# Variants of a minibinder against a hemerythrin-like protein

The binder covered a surface where the target's helices meet a partly looped stretch near its N-terminus, with nonpolar side chains lying among charged ones. The target was a hemerythrin-like domain-containing protein from Desulfovibrionaceae, and the binder was a 93-residue miniprotein. All structures here were computed, and every statement about binding is a prediction drawn from a modelled interface, not a measurement.

Target sequence: MNRIEWHDGLNLGIKEIDEQHKALIGMVNDVLAAFEKGGEVSAIDDLLRKLKEYAVTHFNAEEAYMGKIEYPQFSEHRQQHAALKNSVKSLQAARFHQEQVTAQEIKDLLTKWLVEHILRYDYKIVEFVK

Starting binder: SEEEDAGLSPEERELRRRKERVRQRRLRRGRRKLDANEAAIDRLRRQGMPPAEVEQEDSRRAAALMQEARRFFERLRAADPREVEAMERELAQ

Predicted complex (target, then binder):
């Protein structure tokens, strides 16, 4: 089964952010499930669009929080958000051009996306406020 | 934290604090592994590995670290005091 499982190591201790991360994981799993079932191309692309839209909303909430607390690495963190958004855009472009993309490749890409976002960058915010 | 300790016996509070220390140590080790992976991927790029292959290897390494972390934190959640002690020793290595 191609699923990304939540675990306690992803819990940053900021309730709103942790809930948003769980929602992102759920949306990623929806994309993966649609791929495994051989879902229609338009349905999978709609899920990717919704994932990207939610990621933008989530990143905006994080950036507002970082501004509120005067987080010193705000610029670096925002650049990482841009890179993650571009990764989803590249996946959408590959699908638009009818390039072969497997469920495992999507899982690996989106897992790296989550790992970098949560464990490398968001966790530094937690360390700053502690 | 105080909220997490509410309603717990002294032994349960100590176990929870020990687990939190283990959790923090494991997260620091995980971040060092992420840094090591980044350096390895940069080396593959400098060596001329095709960009698509670099991206695939980078993603594969990240997925592996995620699975390792998942197994560790599931074990930690269920751990009794003896298992926590074992996990502390593993992280000291």
């Amino acid at each position: 089964m191609n699923r990304i499982e939540w675990h306690d190591g992803l819990n940053l201790g900021i309730k709103e952010i942790d809930e948003q991360h769980k929602a992102l994981i759920g949306m990623v799993n929806d994309v993966l499930a649609a791929f495994e079932k051989g879902g229609e191309v338009s349905a999978i692309d709609d899920l990717l669009r919704k994932l990207k839209e939610y990621a933008v909303t989530h990143f905006n909430a994080e950036e507002a929080y970082m501004g509120k607390i005067e987080y010193p690495q705000f610029s670096e963190h925002r650049q990482q958000h841009a890179a993650l958004k571009n990764s989803v855009k590249s996946l959408q472009a590959a699908r638009f051009h009818q390039e072969q993309v497997t469920a495992q490749e999507i899982k690996d890409l989106l897992t790296k996306w989550l790992v970098e976002h949560i464990l490398r960058y968001d966790y530094k915010i937690v360390e700053f406020v502690k | 934290s105080e909220e997490e300790d509410a309603g717990l016996s002294p032994e349960e509070r100590e176990l929870r604090r020990r687990k939190e220390r283990v959790r923090q140590r494991r997260l620091r080790r995980g971040r060092r592994k992420l840094d090591a992976n980044e350096a390895a991927i940069d080396r593959l790029r400098r060596q001329g590995m095709p960009p698509a292959e670099v991206e695939q290897e980078d993603s594969r390494r990240a997925a592996a670290l995620m699975q390792e972390a998942r197994r560790f934190f599931e074990r930690l959640r269920a751990a009794d005091p003896r298992e926590v002690e074992a996990m502390e020793r593993e992280l000291a290595q």

Two binder helices made the contacts. On helix 1, L27 and L34 lay against target residues including Y123 and L119, while R31, D35 and E38 formed salt bridges. On helix 2, M66 rested on the target's L10, T111 and V115, and R70 and F73 met the stretch from E5 to G9. Each variant was made from the running best, initially this design, and compared with it.

1. The change was R70H, and the binder's predicted hold on the target became tighter. On helix 2, histidine lay against the target's E5 and H7, just as arginine had. Nearby, binder A69 gained contact with target H7 and binder F73 with target D8, although binder Q24 lost its hydrogen bond to target Y123. A shorter, less flexible side chain may have let the helix settle against this loop. R70H was carried forward.

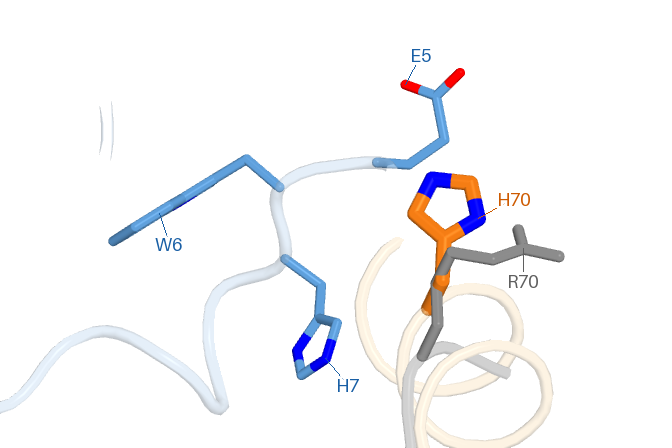
R70H beside target E5, W6 and H7, with the old side chain in gray, the new one in orange and target residues in blue. Each close-up shows one of several predicted models, with close polar atoms joined by dashes; the description keeps to bonds found in a majority of the models.

2. The variant with R23P and A62V looked like a far worse binder than the running best in the prediction. On helix 1, R23 had hydrogen-bonded to the backbone of target D8 and N11, and on helix 2, A62 had sat against target K112 and V115. The variant could not be placed reliably on the target. Proline tends to disrupt helices and valine needs more room than alanine, so either could have been responsible. Neither was kept.

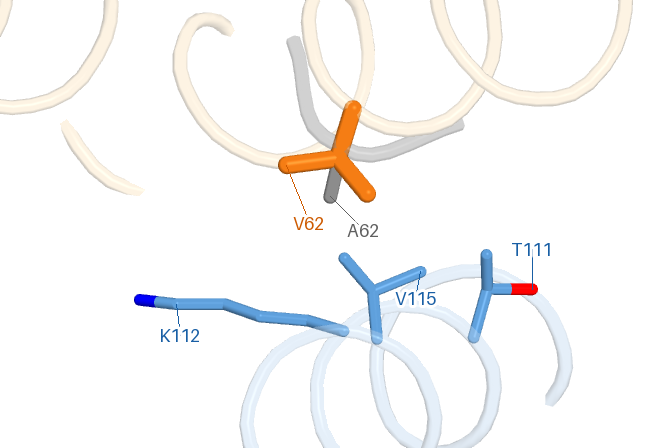
A62V beside target T111, K112 and V115.

3. As for L34R with A63Y, predicted binding suffered badly. L34, on helix 1, had touched target L119, while A63, on helix 2, had only grazed target T111. No dependable binding position emerged afterward. Arginine may have brought an unwelcome charge to a nonpolar contact, or tyrosine may have been too large for its space. The running best stood.

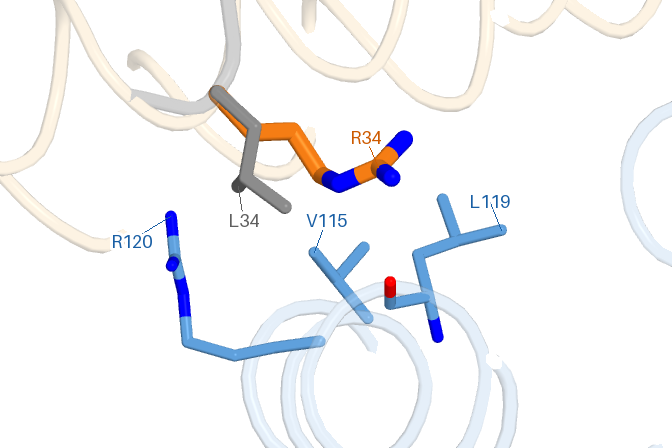
L34R near target V115, L119 and R120, with the variant laid onto the earlier design's pose.

4. The status of R23L with F73H was a predicted affinity greatly diminished from the running best. Leucine's side chain could not supply the hydrogen bonds that R23 had made to the target backbone. Histidine offered a smaller, more polar ring where F73, on helix 2, had covered target H7, D8 and G9. The modelled complex was too uncertain to show new contacts, and the pair was dropped without either mutation being singled out.

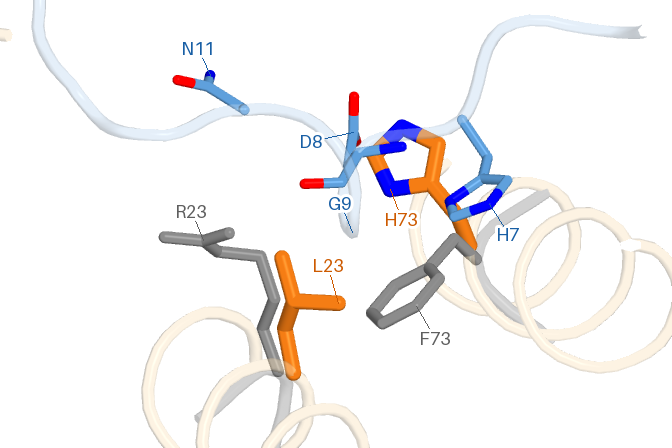
F73H and R23L near target H7, D8, G9 and N11, with the variant superimposed on the earlier design's pose.

5. Taken as a whole, the variant with L34K and E74S was expected to bind far less tightly than the running best. It put a charge in place of the leucine that had met target L119, and shortened a helix 2 residue that had only brushed target W6. No trustworthy arrangement on the target resulted. The resemblance to variant 3 suggested that position 34 disfavored a positive charge, though both variants carried a second mutation. This pair was also discarded.

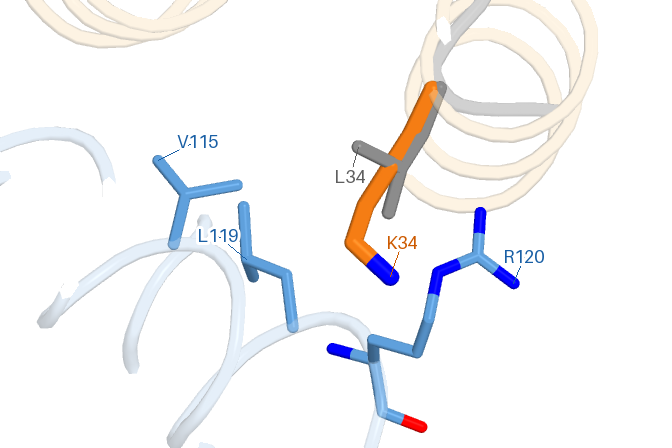
L34K near target V115, L119 and R120, with the variant laid onto the earlier design's pose.

6. With Q24M and F73L, the binder was predicted to grip the target about the same. Q24, on helix 1, had scarcely reached target Y123, whereas methionine lay against Y123, V126 and E127 and made a backbone hydrogen bond to Y123. At position 73, leucine kept target H7 and G9 and exchanged D8 for L10. Elsewhere, binder E20 gained a salt bridge to target K130, but binder L27 and M66 lost touch with target G9 and T111, respectively. Gains and losses may have cancelled, and the running best was unchanged.

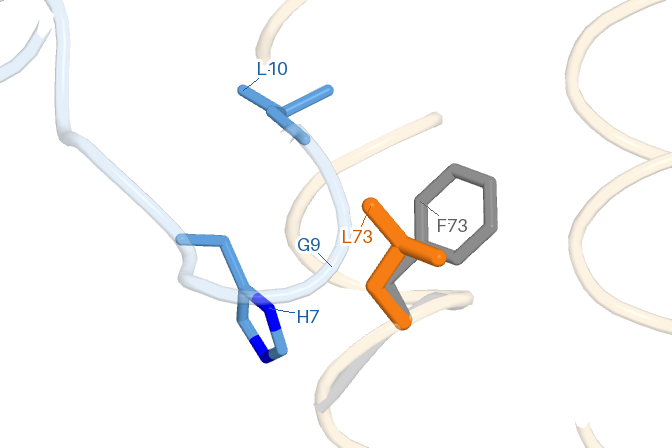
F73L beside target H7, G9 and L10, with the old binder laid onto the new pose.

7. The change was R31K with L34F, and the computed hold on the target became much looser. Both residues sat on helix 1, where R31 had made only glancing contact with target Y123 and L34 had met target L119. The variant's placement was too doubtful to interpret. Since phenylalanine is nonpolar, position 34 may have required leucine's shape as well as its hydrophobicity, but R31K could also have done the damage. Neither was retained.

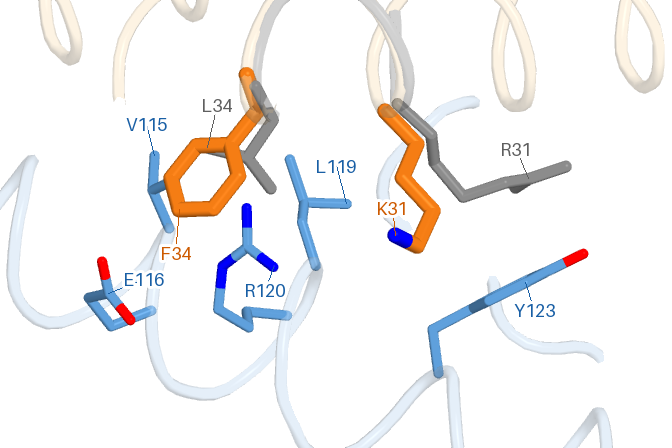
L34F and R31K near target V115, E116, L119, R120 and Y123, with the variant superimposed on the earlier design's pose.

8. The variant with M66W and A69L looked like a better binder than the running best when modelled. On helix 2, M66 had touched target L10, T111 and V115. Tryptophan spread across I4, L10, I25, V115 and I118 and hydrogen-bonded to the backbone of E5. Its broad ring, with an NH able to donate such a bond, seemed well suited to a nonpolar pocket edged by backbone. One helical turn away, A69 had touched target H7, whereas leucine reached target L119. Both mutations were carried forward, and their contributions could not be separated here.

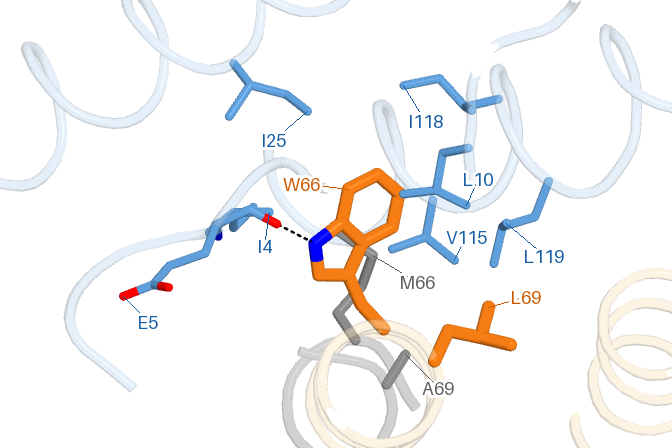
M66W and A69L among target I4, E5, L10, I25, V115, I118 and L119.

9. In the case of R31M with L69R, predicted binding suffered severely. In the running best, binder R31 lay along target L119, R120 and Y123 and formed a salt bridge with E127, while binder L69 also met L119. Methionine could not form that bridge, and arginine at 69 put a charge where a nonpolar contact had been. Either might explain why the variant found no convincing position on the target. The pair was set aside.

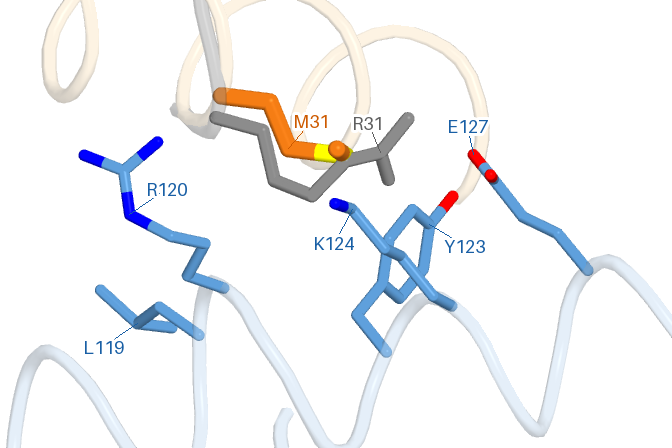
R31M near target L119, R120, Y123, K124 and E127, with the variant laid onto the earlier design's pose.

10. For H70V with F73L, computed affinity improved over the running best. Valine kept histidine's contacts with target E5 and H7, and leucine kept phenylalanine's with H7, G9 and L10. Binder L69 gained target L10, while binder L65 lost target L119. These small shifts did not clearly explain the gain, although compact aliphatic side chains may have fitted better near W66. F73L had brought no net benefit in variant 6, where its partner and background differed, so neither mutation could claim the credit. Both were carried forward.

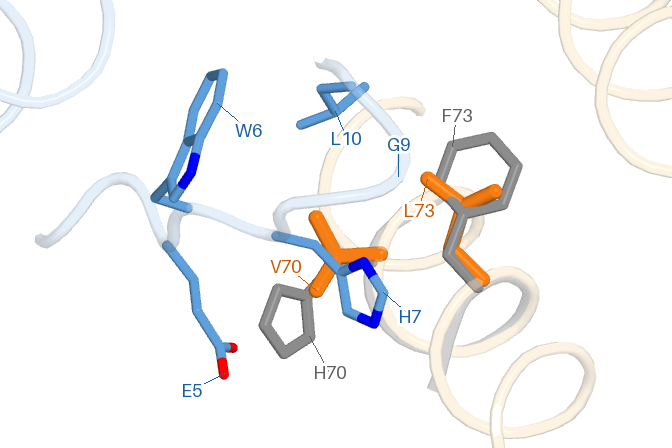
F73L and H70V beside target E5, W6, H7, G9 and L10.

11. Taken together, W66I and L73Y were predicted to leave the binder far less tightly bound than the running best. W66 had contacted target I4, L10, V115 and I118 and bonded to the E5 backbone, but isoleucine retained only V115. Tyrosine at 73 still met target H7, G9 and L10, although binder E74 lost a hydrogen bond to H7. The vacated pocket was a plausible cause, but this pair alone could not establish it. Neither mutation was kept.

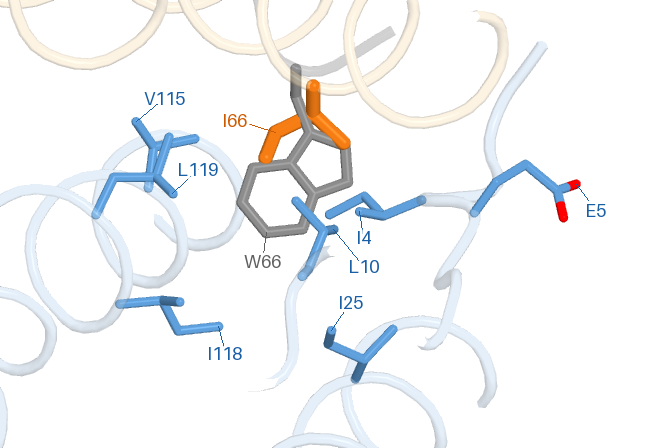
W66I among target I4, E5, L10, I25, V115, I118 and L119.

12. With Q56F and A63T, the modelled grip on the target stayed about the same. On helix 2, Q56 had rested against target Q104, whereas phenylalanine found no consistent partner. Threonine at 63, like alanine, only skimmed target T111. The Q104 contact therefore appeared dispensable, and the running best remained in place.

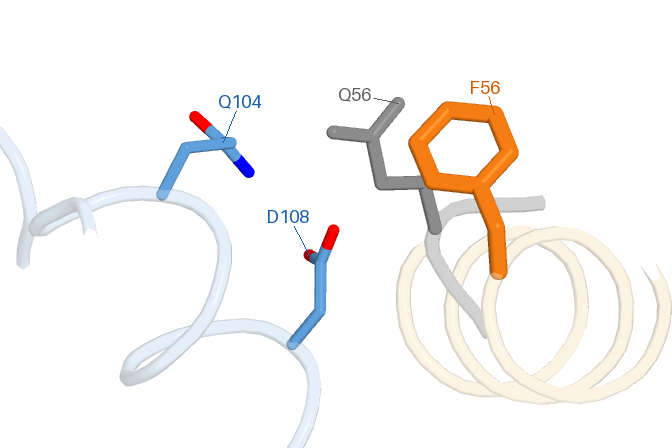
Q56F near target Q104 and D108.

13. The change was L73Y alone, and the predicted hold became looser. Tyrosine preserved leucine's contacts with target H7, G9 and L10 and added a backbone hydrogen bond to H7, but neighboring binder E74 lost its hydrogen bonds to that histidine. The larger, hydroxyl-bearing ring may have disturbed the local fit, and it was not kept. Because this loss was smaller than in variant 11, W66I had probably done additional harm there.

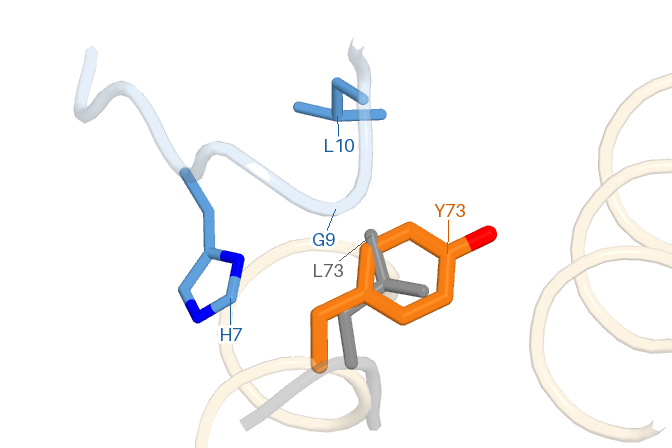
L73Y beside target H7, G9 and L10.

14. The L73R variant looked, by prediction, like a far worse binder than the running best. Arginine touched and hydrogen-bonded to target H7 but gave up leucine's contacts with G9 and L10. Binder L69 also lost target L10, and binder S59 lost its hydrogen bond to target D108. A new polar bond apparently could not replace the nonpolar packing around L10, so leucine stayed.

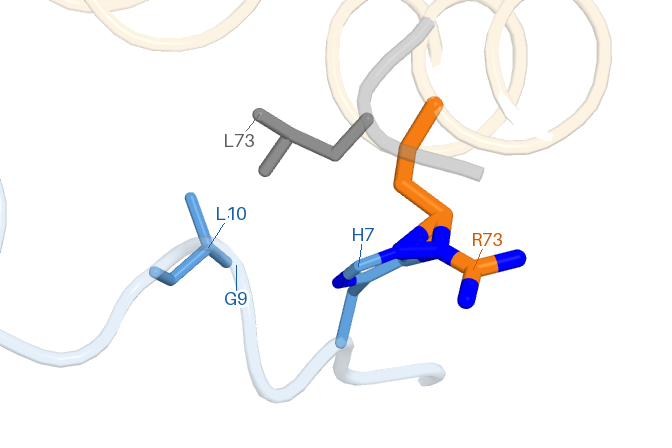
L73R beside target H7, G9 and L10.

15. On the matter of Q56N, predicted binding suffered greatly. Glutamine had touched target Q104, and with asparagine the binder could no longer be positioned with confidence. The contacts did not explain this, since variant 12 had lost Q104 without evident cost. Asparagine's poor suitability for helices was one possible reason. Q56 was retained.

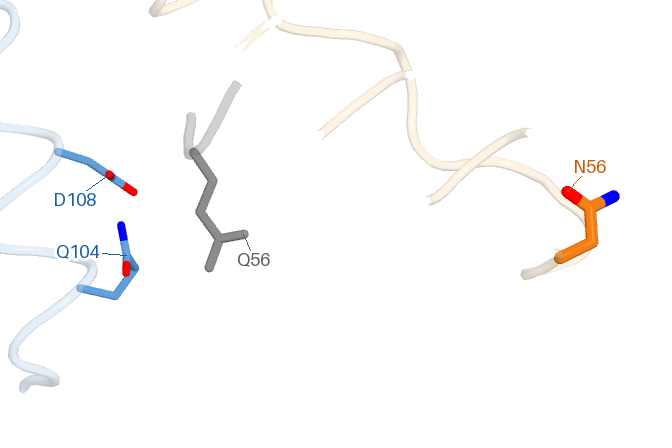
Q56N near target Q104 and D108, with the variant laid onto the earlier design's pose.

16. The status of Q24E was a predicted affinity roughly retained from the running best. On helix 1, glutamine had only brushed target K130. Glutamate might have paired with that lysine, but it made no persistent target contact. Binder R31 gained contact with target Y123, to no clear benefit. Position 24 seemed peripheral, and the mutation was not adopted.

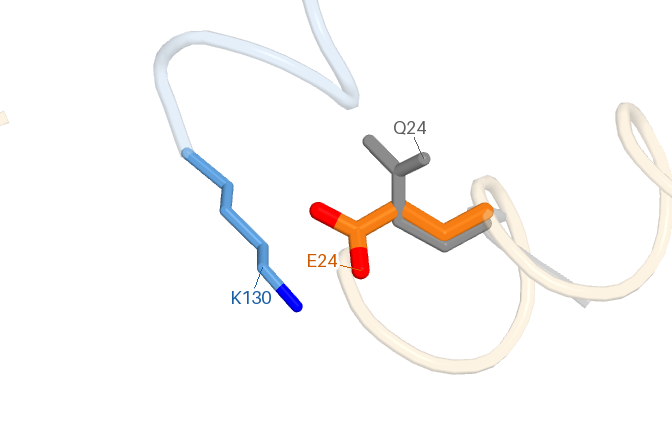
Q24E near target K130.

The overall best was variant 10, which differed from the start by M66W, A69L, R70V and F73L, all on helix 2. It was predicted to bind far better than the starting design, and its interface was modelled with confidence.

Final binder: SEEEDAGLSPEERELRRRKERVRQRRLRRGRRKLDANEAAIDRLRRQGMPPAEVEQEDSRRAAALWQELVRFLERLRAADPREVEAMERELAQ

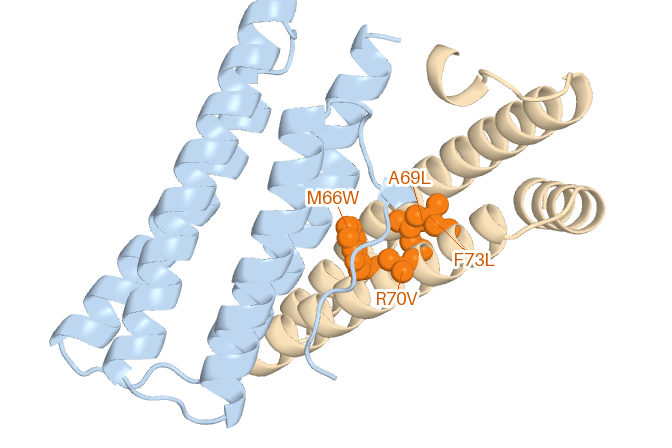
The whole final complex, with the target in pale blue, the binder in pale orange and the side chains that differ from the start as orange spheres.

Against this target, the predictions favored a nonpolar face on binder helix 2. Tryptophan at 66 filled the pocket formed by target I4, L10, V115 and I118 and bonded to the E5 backbone, while leucine at 69 spanned target L10 and L119. Compact valine at 70 and leucine at 73 suited the target's stretch from E5 to L10.

On helix 1, the favored design kept leucine at 34 against target L119, and arginines at 23 and 31 for the target's G9 backbone and E127, although these positions were only mutated in pairs. Binder D35 and E38 paired with target R120, and binder D58 with target K112, but none of these was varied.

The predictions argued against tyrosine or arginine at 73, asparagine at 56 and, probably, shrinking 66 to isoleucine. Less directly, they discouraged a positive charge at 34 or 69, an aromatic ring at 34, and replacing R23 or R31. Position 24 tolerated the substitutions tried, with no predicted gain.